Q: The target is small ribosomal subunit protein bS20 from Aminobacterium: MPNKKSAEKRMRTSEKNRLYNRYWTSRCKTAAKRVLEAVNNQDAELAGKRLQVAQSVIDKAVVKGVMHRSTGARRKSLLTNKVKALAGAAPESSQE

The starting nanobody, numbered sequentially, is: EVQLVESGGGLVQAGGSLRLSCVASGITNLSGTMAWYRQPPGNERDWVATITSYFVAYADSVKGRFTVSRDNAKNTLYLQMNSLEPEDTATYYCWDKKRKIWGQGTLVTVSS

Backbone model:
Amino acid sequence: MPNKKSAEKRMRTSEKNRLYNRYWTSRCKTAAKRVLEAVNNQDAELAGKRLQVAQSVIDKAVVKGVMHRSTGARRKSLLTNKVKALAGAAPESSQE
Amino acid sequence: EVQLVESGGGLVQAGGSLRLSCVASGITNLSGTMAWYRQPPGNERDWVATITSYFVAYADSVKGRFTVSRDNAKNTLYLQMNSLEPEDTATYYCWDKKRKIWGQGTLVTVSS
């Protein structure tokens, strides 16, 4: 029969890991959403500011082991490309 | 009243360099999103580069050759243009997004 104290420790550790992963996943999702909202509103200053936050949160999630580094790199690249494309699509006086 | 005045244009040989300046007057600081555009003779105005408080972006045709910077103490936006090509010949304009104003333009002619 499994040791009761060992089973209880595993349950506490599993719950702690679940809450930890949820915390970081939620922060990454929220930060990315805020970048895309600024991009959708065509606000290059705010998009750039929020991009710095999103990159930092994603990097921390990778360091903490919540997110694989390749996934983090892909998500950062996607957001960066959208923000820089917004800058290139900024108001152009003569284009039709 | 805020005005943007570009300068530094002129005639330069292919492969040469120029630095354009855009001086903002009537304000206490030059911040926020600003951009450089250019209008080649007989063509529409094209985007060149954008600078924000957080990043700079360039058109593909100028990446690695042009650099945008600004000096807030002088209320001046710069465009350093290196390795110039005849296709870079245009009137160059600065644009302030917040105030939605253009400068008067400065002509750059690149001869072969």

A: Every structure and binding outcome here is a computed prediction, with no experimental measurement behind it.

Q: Round 1 is p.Phe55Val, in the binder's CDR2 loop. Phe55 rests against the target's Gly48, Val83, Lys84 and Ala87. What happens?

A: The calculation disfavors it. Valine keeps only target Val83, and binder Trp47 loses Ala87. The shorter side chain probably cannot span this patch between two helices.

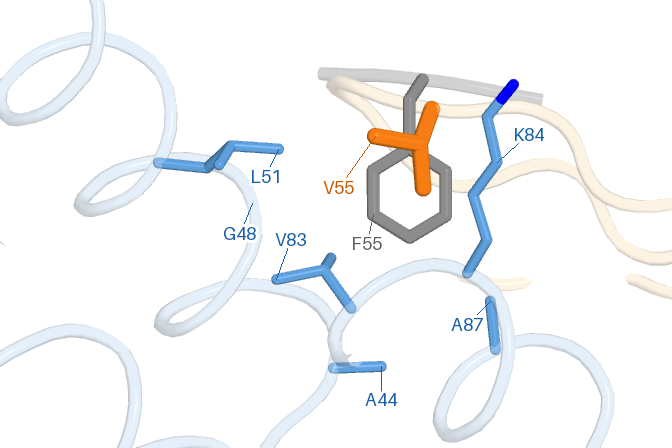
p.Phe55Val near target Gly48, Val83, Lys84 and Ala87, with the old side chain gray, the new orange and target residues blue. In every panel, a dashed line is a polar contact in that particular model; some don't hold up in repeat predictions, and the text doesn't count them.

Q: Round 2 is p.Gly32Leu + p.Tyr54Gly. Gly32, in CDR1, grazes target Glu45, while Tyr54 lies along Glu45, Gly48, Lys49 and Gln52.

A: This variant is far less likely to bind, by the model, which finds no reliable placement. Removing the broad ring or crowding position 32 could be responsible.

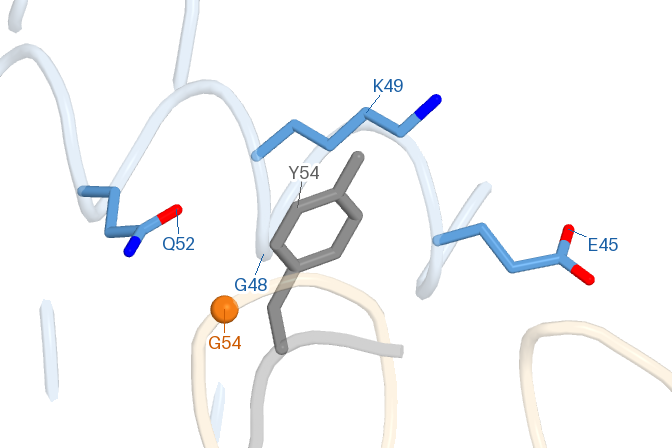
p.Tyr54Gly with target Glu45, Gly48, Lys49 and Gln52.

Q: What about p.Thr50Tyr + p.Phe55Arg in round 3? Thr50 sits against target Ala87 and hydrogen-bonds to its backbone; Phe55 covers the neighboring patch.

A: The calculation strongly disfavors the pair, leaving the pose uncertain. Tyrosine may be too bulky there, and arginine may suit a largely nonpolar patch beside Lys84 poorly.

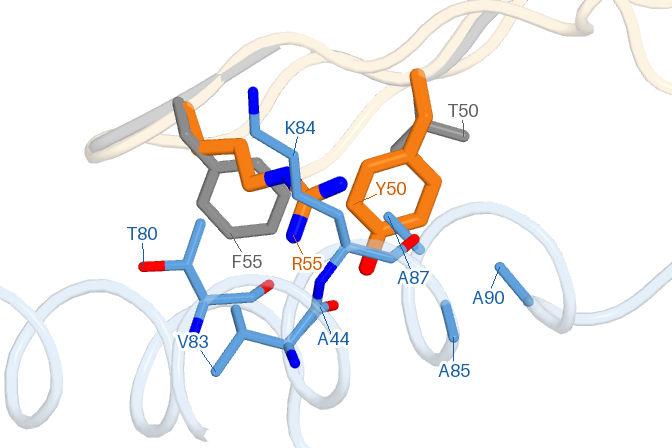
p.Thr50Tyr + p.Phe55Arg, overlaid on the earlier pose, near target Val83, Lys84 and Ala87.

Q: Round 4 tries p.Gly32Asp + p.Ala57Leu. Gly32 skims target Glu45, and Ala57, in CDR2, just reaches Lys84 and Ala87.

A: Binding is much less likely, by the model, and no dependable complex emerges. Aspartate might repel Glu45, though leucine's part cannot be separated.

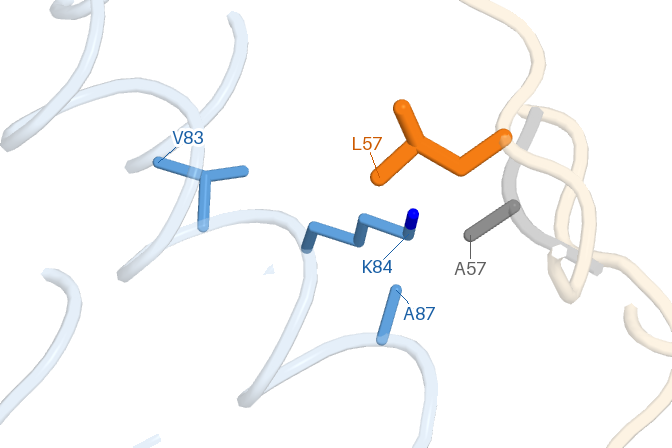
p.Ala57Leu with target Val83, Lys84 and Ala87.

Q: Round 5 combines p.Tyr54Ile + p.Trp95Met. Tyr54 covers the target helix from Glu45 to Gln52, and Trp95, in CDR3, leans on target Pro91.

A: These are heavily disfavored by the calculation, with no trustworthy pose. Both remain hydrophobic, so the flat aromatic shape may matter at one or both sites.

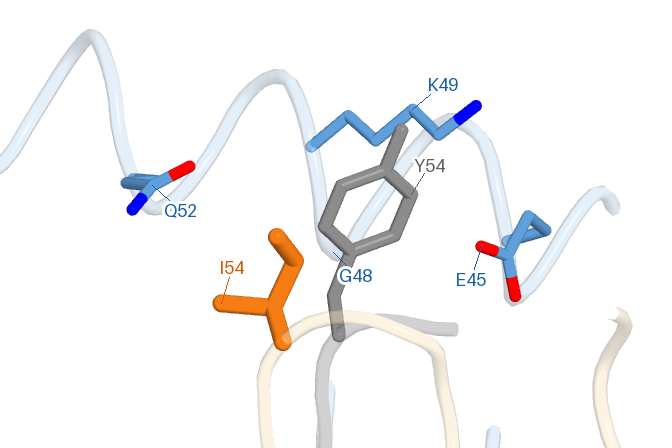
p.Tyr54Ile beside target Glu45, Gly48, Lys49 and Gln52.

Q: And round 6, p.Ser53Asp + p.Phe55Met? Ser53 hydrogen-bonds to target Glu45 through both backbone and side chain, and Phe55 bridges the helices.

A: By the model, this design is far less likely to bind and has no convincing placement. Replacing a hydroxyl with a negative charge beside Glu45 is a plausible cause, though methionine may contribute.

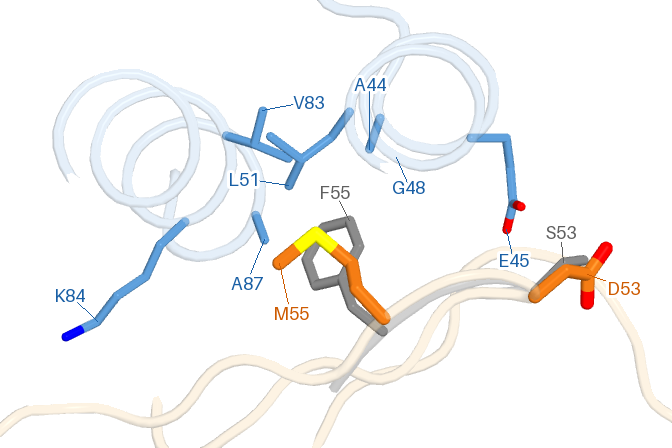
p.Ser53Asp + p.Phe55Met near target Glu45, Gly48, Val83 and Lys84.

Q: Round 7 is p.Thr52Asn + p.Ser53Leu. Thr52 brushes target Ala44 and Glu45, next to Ser53's hydrogen bonds.

A: The calculation disfavors it. Asn52 meets Glu45 and the backbone of binder Gly32 bonds to it, but Leu53 makes no lasting contact and Phe55 loses target Lys84. The gains apparently cannot replace the serine's bonds.

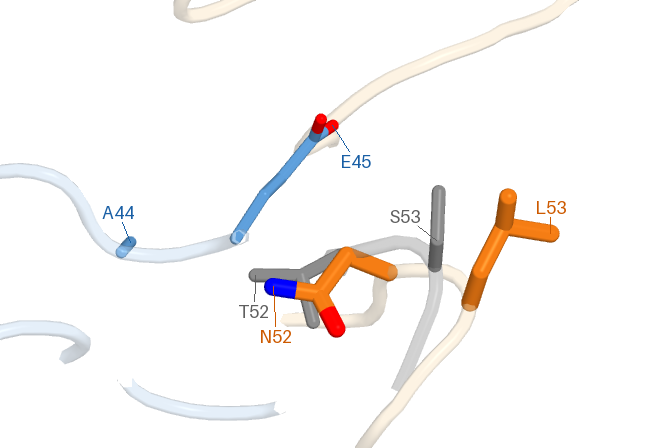
p.Thr52Asn + p.Ser53Leu with target Ala44 and Glu45.

Q: In round 8, p.Leu30Ile + p.Val56Ile, Leu30 has no regular contact and Val56 only grazes target Lys84.

A: Binding is about as likely as before, by the model. Contacts are unchanged, as might be expected of conservative swaps at the margin, and the reference stays.

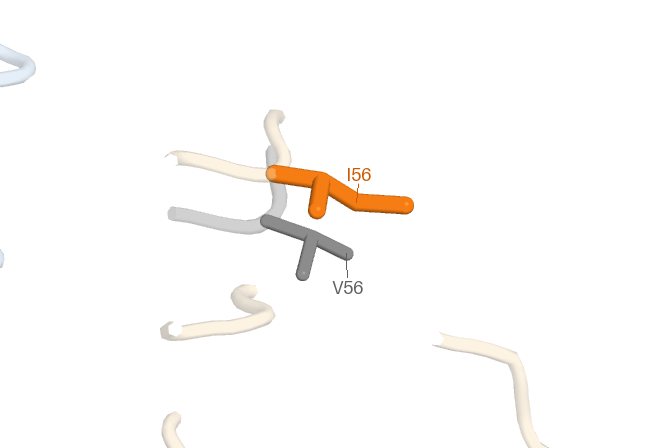
p.Val56Ile, with no target residue near enough to draw.

Q: Round 9 pairs p.Gly32Thr + p.Thr52Pro. Both original residues lightly touch target Glu45, and Thr52 also brushes Ala44.

A: The pair is strongly disfavored by the calculation, and its position is unresolved. Losing glycine's flexibility or adding proline's rigidity could distort the loops facing Glu45.

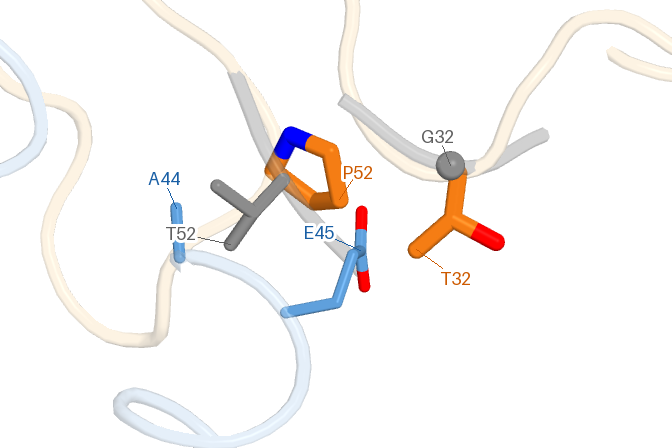
p.Gly32Thr + p.Thr52Pro, overlaid on the earlier pose, with target Ala44 and Glu45.

Q: Round 10 tests p.Gly32Tyr alone, at that glancing contact with target Glu45.

A: The model makes it less likely to bind. Tyrosine does settle against Glu45, so contacts don't explain the result. Every variant replacing Gly32 loses ground, suggesting the loop needs glycine's small size or flexibility.

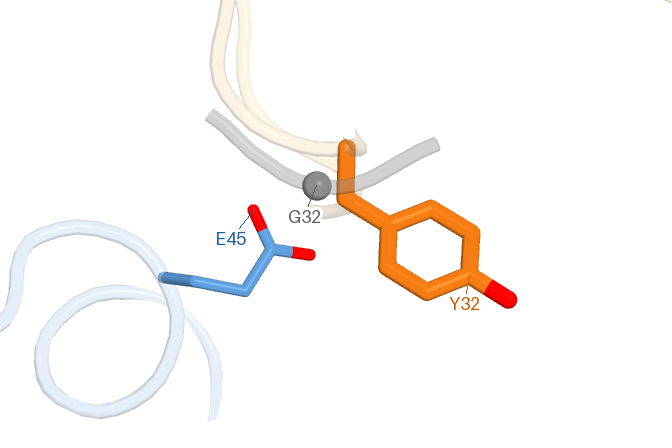
p.Gly32Tyr beside target Glu45.

Q: Round 11 is p.Val56Asp, where valine just reaches target Lys84.

A: The calculation favors it, and it becomes the reference. Asp56's backbone hydrogen-bonds to Lys84, while binder Phe55 loses Ala87. A negative charge may suit the nearby lysine, although Asp56 shows no salt bridge.

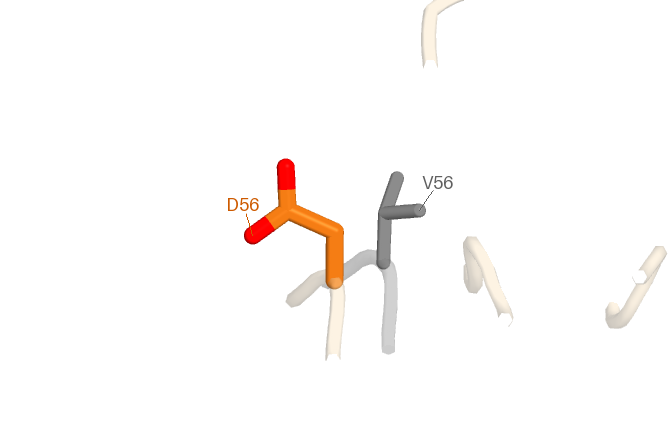
p.Val56Asp, with no target residue within drawing range.

Q: Round 12 adds p.Met34Leu + p.Ala57Phe. Met34 makes no sustained contact, and Ala57 now sits against target Lys84.

A: This is more likely to bind, by the model, and both mutations carry forward. Phe57 covers target Val83, Lys84 and Ala87, while Phe55 shifts from Val83 toward Leu51 and Gln52. Binder Trp47 gains Lys84 but loses a hydrogen bond to Ala87, and Tyr54 loses Glu45. The new ring plausibly fills the nonpolar patch, though Leu34, still out of contact, could help indirectly.

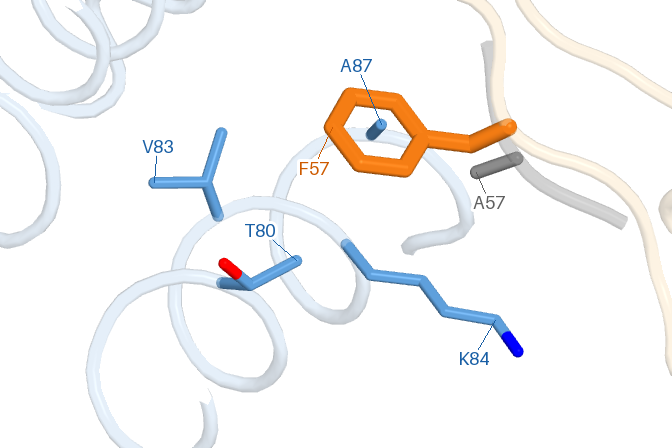
p.Ala57Phe with target Thr80, Val83, Lys84 and Ala87.

Q: Round 13 is p.Phe55Asn + p.Phe57Tyr. Phe55 now touches target Gly48, Leu51, Gln52 and Gln55; Phe57 covers Val83, Lys84 and Ala87.

A: The calculation disfavors this pair. Tyr57 keeps those contacts and binder Tyr54 gains Glu45 and Gln52, but Asn55 only skims Gly48 and Leu51. Lost nonpolar contact at 55 is the likelier cause, though unproven.

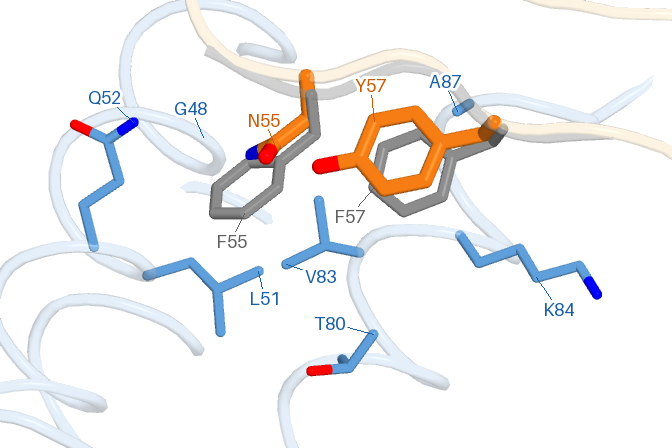
p.Phe55Asn + p.Phe57Tyr near target Gly48, Leu51, Val83 and Lys84.

Q: Round 14 brings p.Phe55Val + p.Lys97Trp. Phe55 lies along the target helix from Gly48 to Gln55, and Lys97, in CDR3, touches Ala44.

A: Binding is more likely, by the model, so this becomes the reference. Trp97 reaches target Ala44, Leu86 and Ala87, while Val55 keeps only Gly48. Binder Thr33 gains a hydrogen bond to Glu45's backbone, and Tyr54 touches Gln52 and bonds to it through its own backbone. Unlike in round 1, Phe57 already covers the Val83 patch, perhaps making valine affordable while tryptophan adds hydrophobic contact. Neither mutation is isolated here.

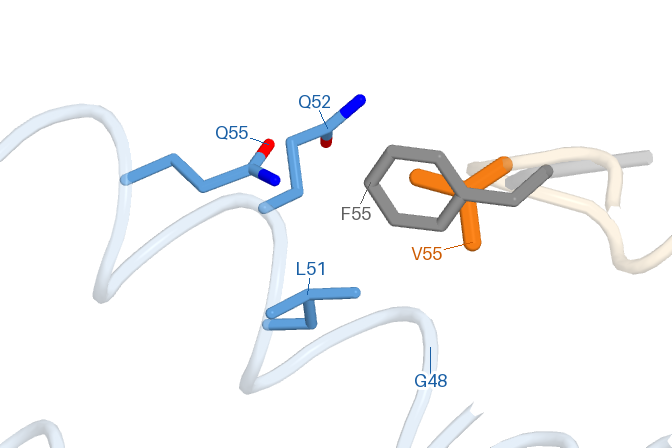
p.Phe55Val with target Gly48, Leu51, Gln52 and Gln55.

Q: Round 15 is p.Thr50Ile + p.Ser53Leu. Thr50 hydrogen-bonds to target Ala87's backbone, and Ser53 to Glu45.

A: The calculation strongly disfavors it and yields no credible pose. Both hydroxyls are gone, probably removing polar anchors on both helices.

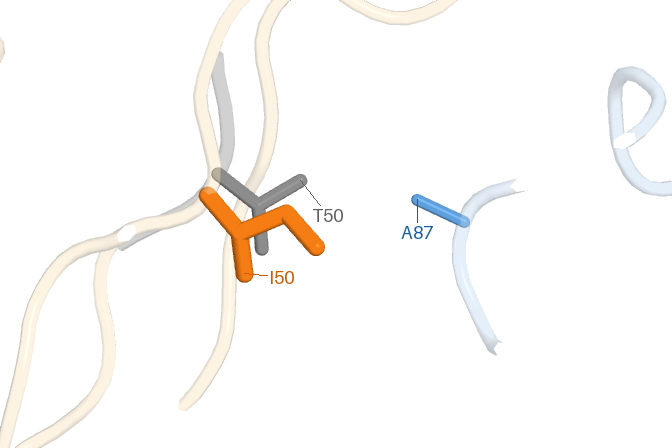
p.Thr50Ile beside target Ala87.

Q: Round 16 tries p.Thr52Asn + p.Trp95Asn. Thr52 grazes target Ala44, Glu45 and Gly48; Trp95 rests on Pro91 and Ser93.

A: It is much less likely to bind, by the model. Asn52 hydrogen-bonds to Ala44's backbone, but Asn95 merely brushes Ser93, and binder Trp47 and Trp97 lose Ala87. Removing the ring from Pro91 probably loosens this side.

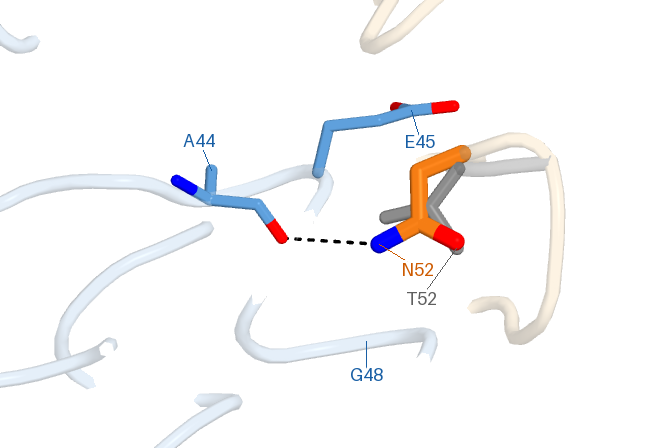
p.Thr52Asn with target Ala44, Glu45 and Gly48.

Q: Which design is best overall?

A: Round 14's, carrying p.Met34Leu + p.Phe55Val + p.Val56Asp + p.Ala57Phe + p.Lys97Trp. The model finds it far more likely to bind than the start, with moderate confidence in the interface. Its sequence is: EVQLVESGGGLVQAGGSLRLSCVASGITNLSGTLAWYRQPPGNERDWVATITSYVDFYADSVKGRFTVSRDNAKNTLYLQMNSLEPEDTATYYCWDWKRKIWGQGTLVTVSS

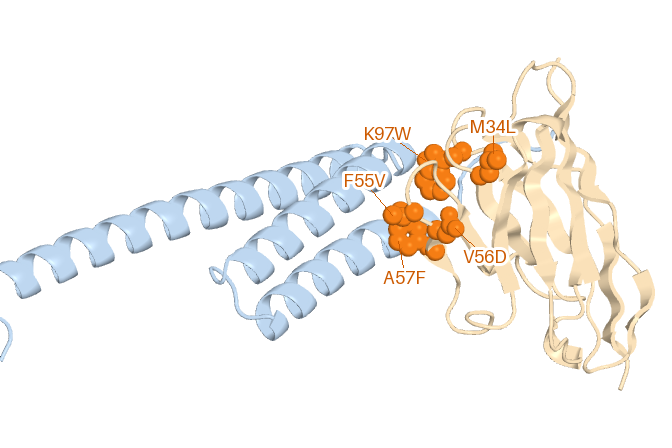
The final complex, target pale blue and binder pale orange, with side chains that differ from the start as orange spheres.

Q: What does this target want from a binder?

A: The predictions favor small hydroxyl residues as anchors: binder Thr33 and Ser53 at target Glu45, and Thr50 at Ala87's backbone. Around them they favor aromatics: binder Tyr54 along Glu45 to Gln52, Trp47 and Phe57 around Lys84 and Ala87, Trp97 across Ala44, Leu86 and Ala87, and Tyr37, Trp95 and Trp102 on Pro91. Acidic residues appear to suit target Lys84's surroundings: Asp56 is favored, and binder Asp60 forms a salt bridge with that lysine.

Binder position 55 seems best kept hydrophobic, with valine favored only alongside Phe57 and Trp97. The predictions argue against replacing Gly32 and, on evidence from paired mutations, against acids facing Glu45, losing the hydroxyls at 50 and 53, or removing the rings at 54 and 95.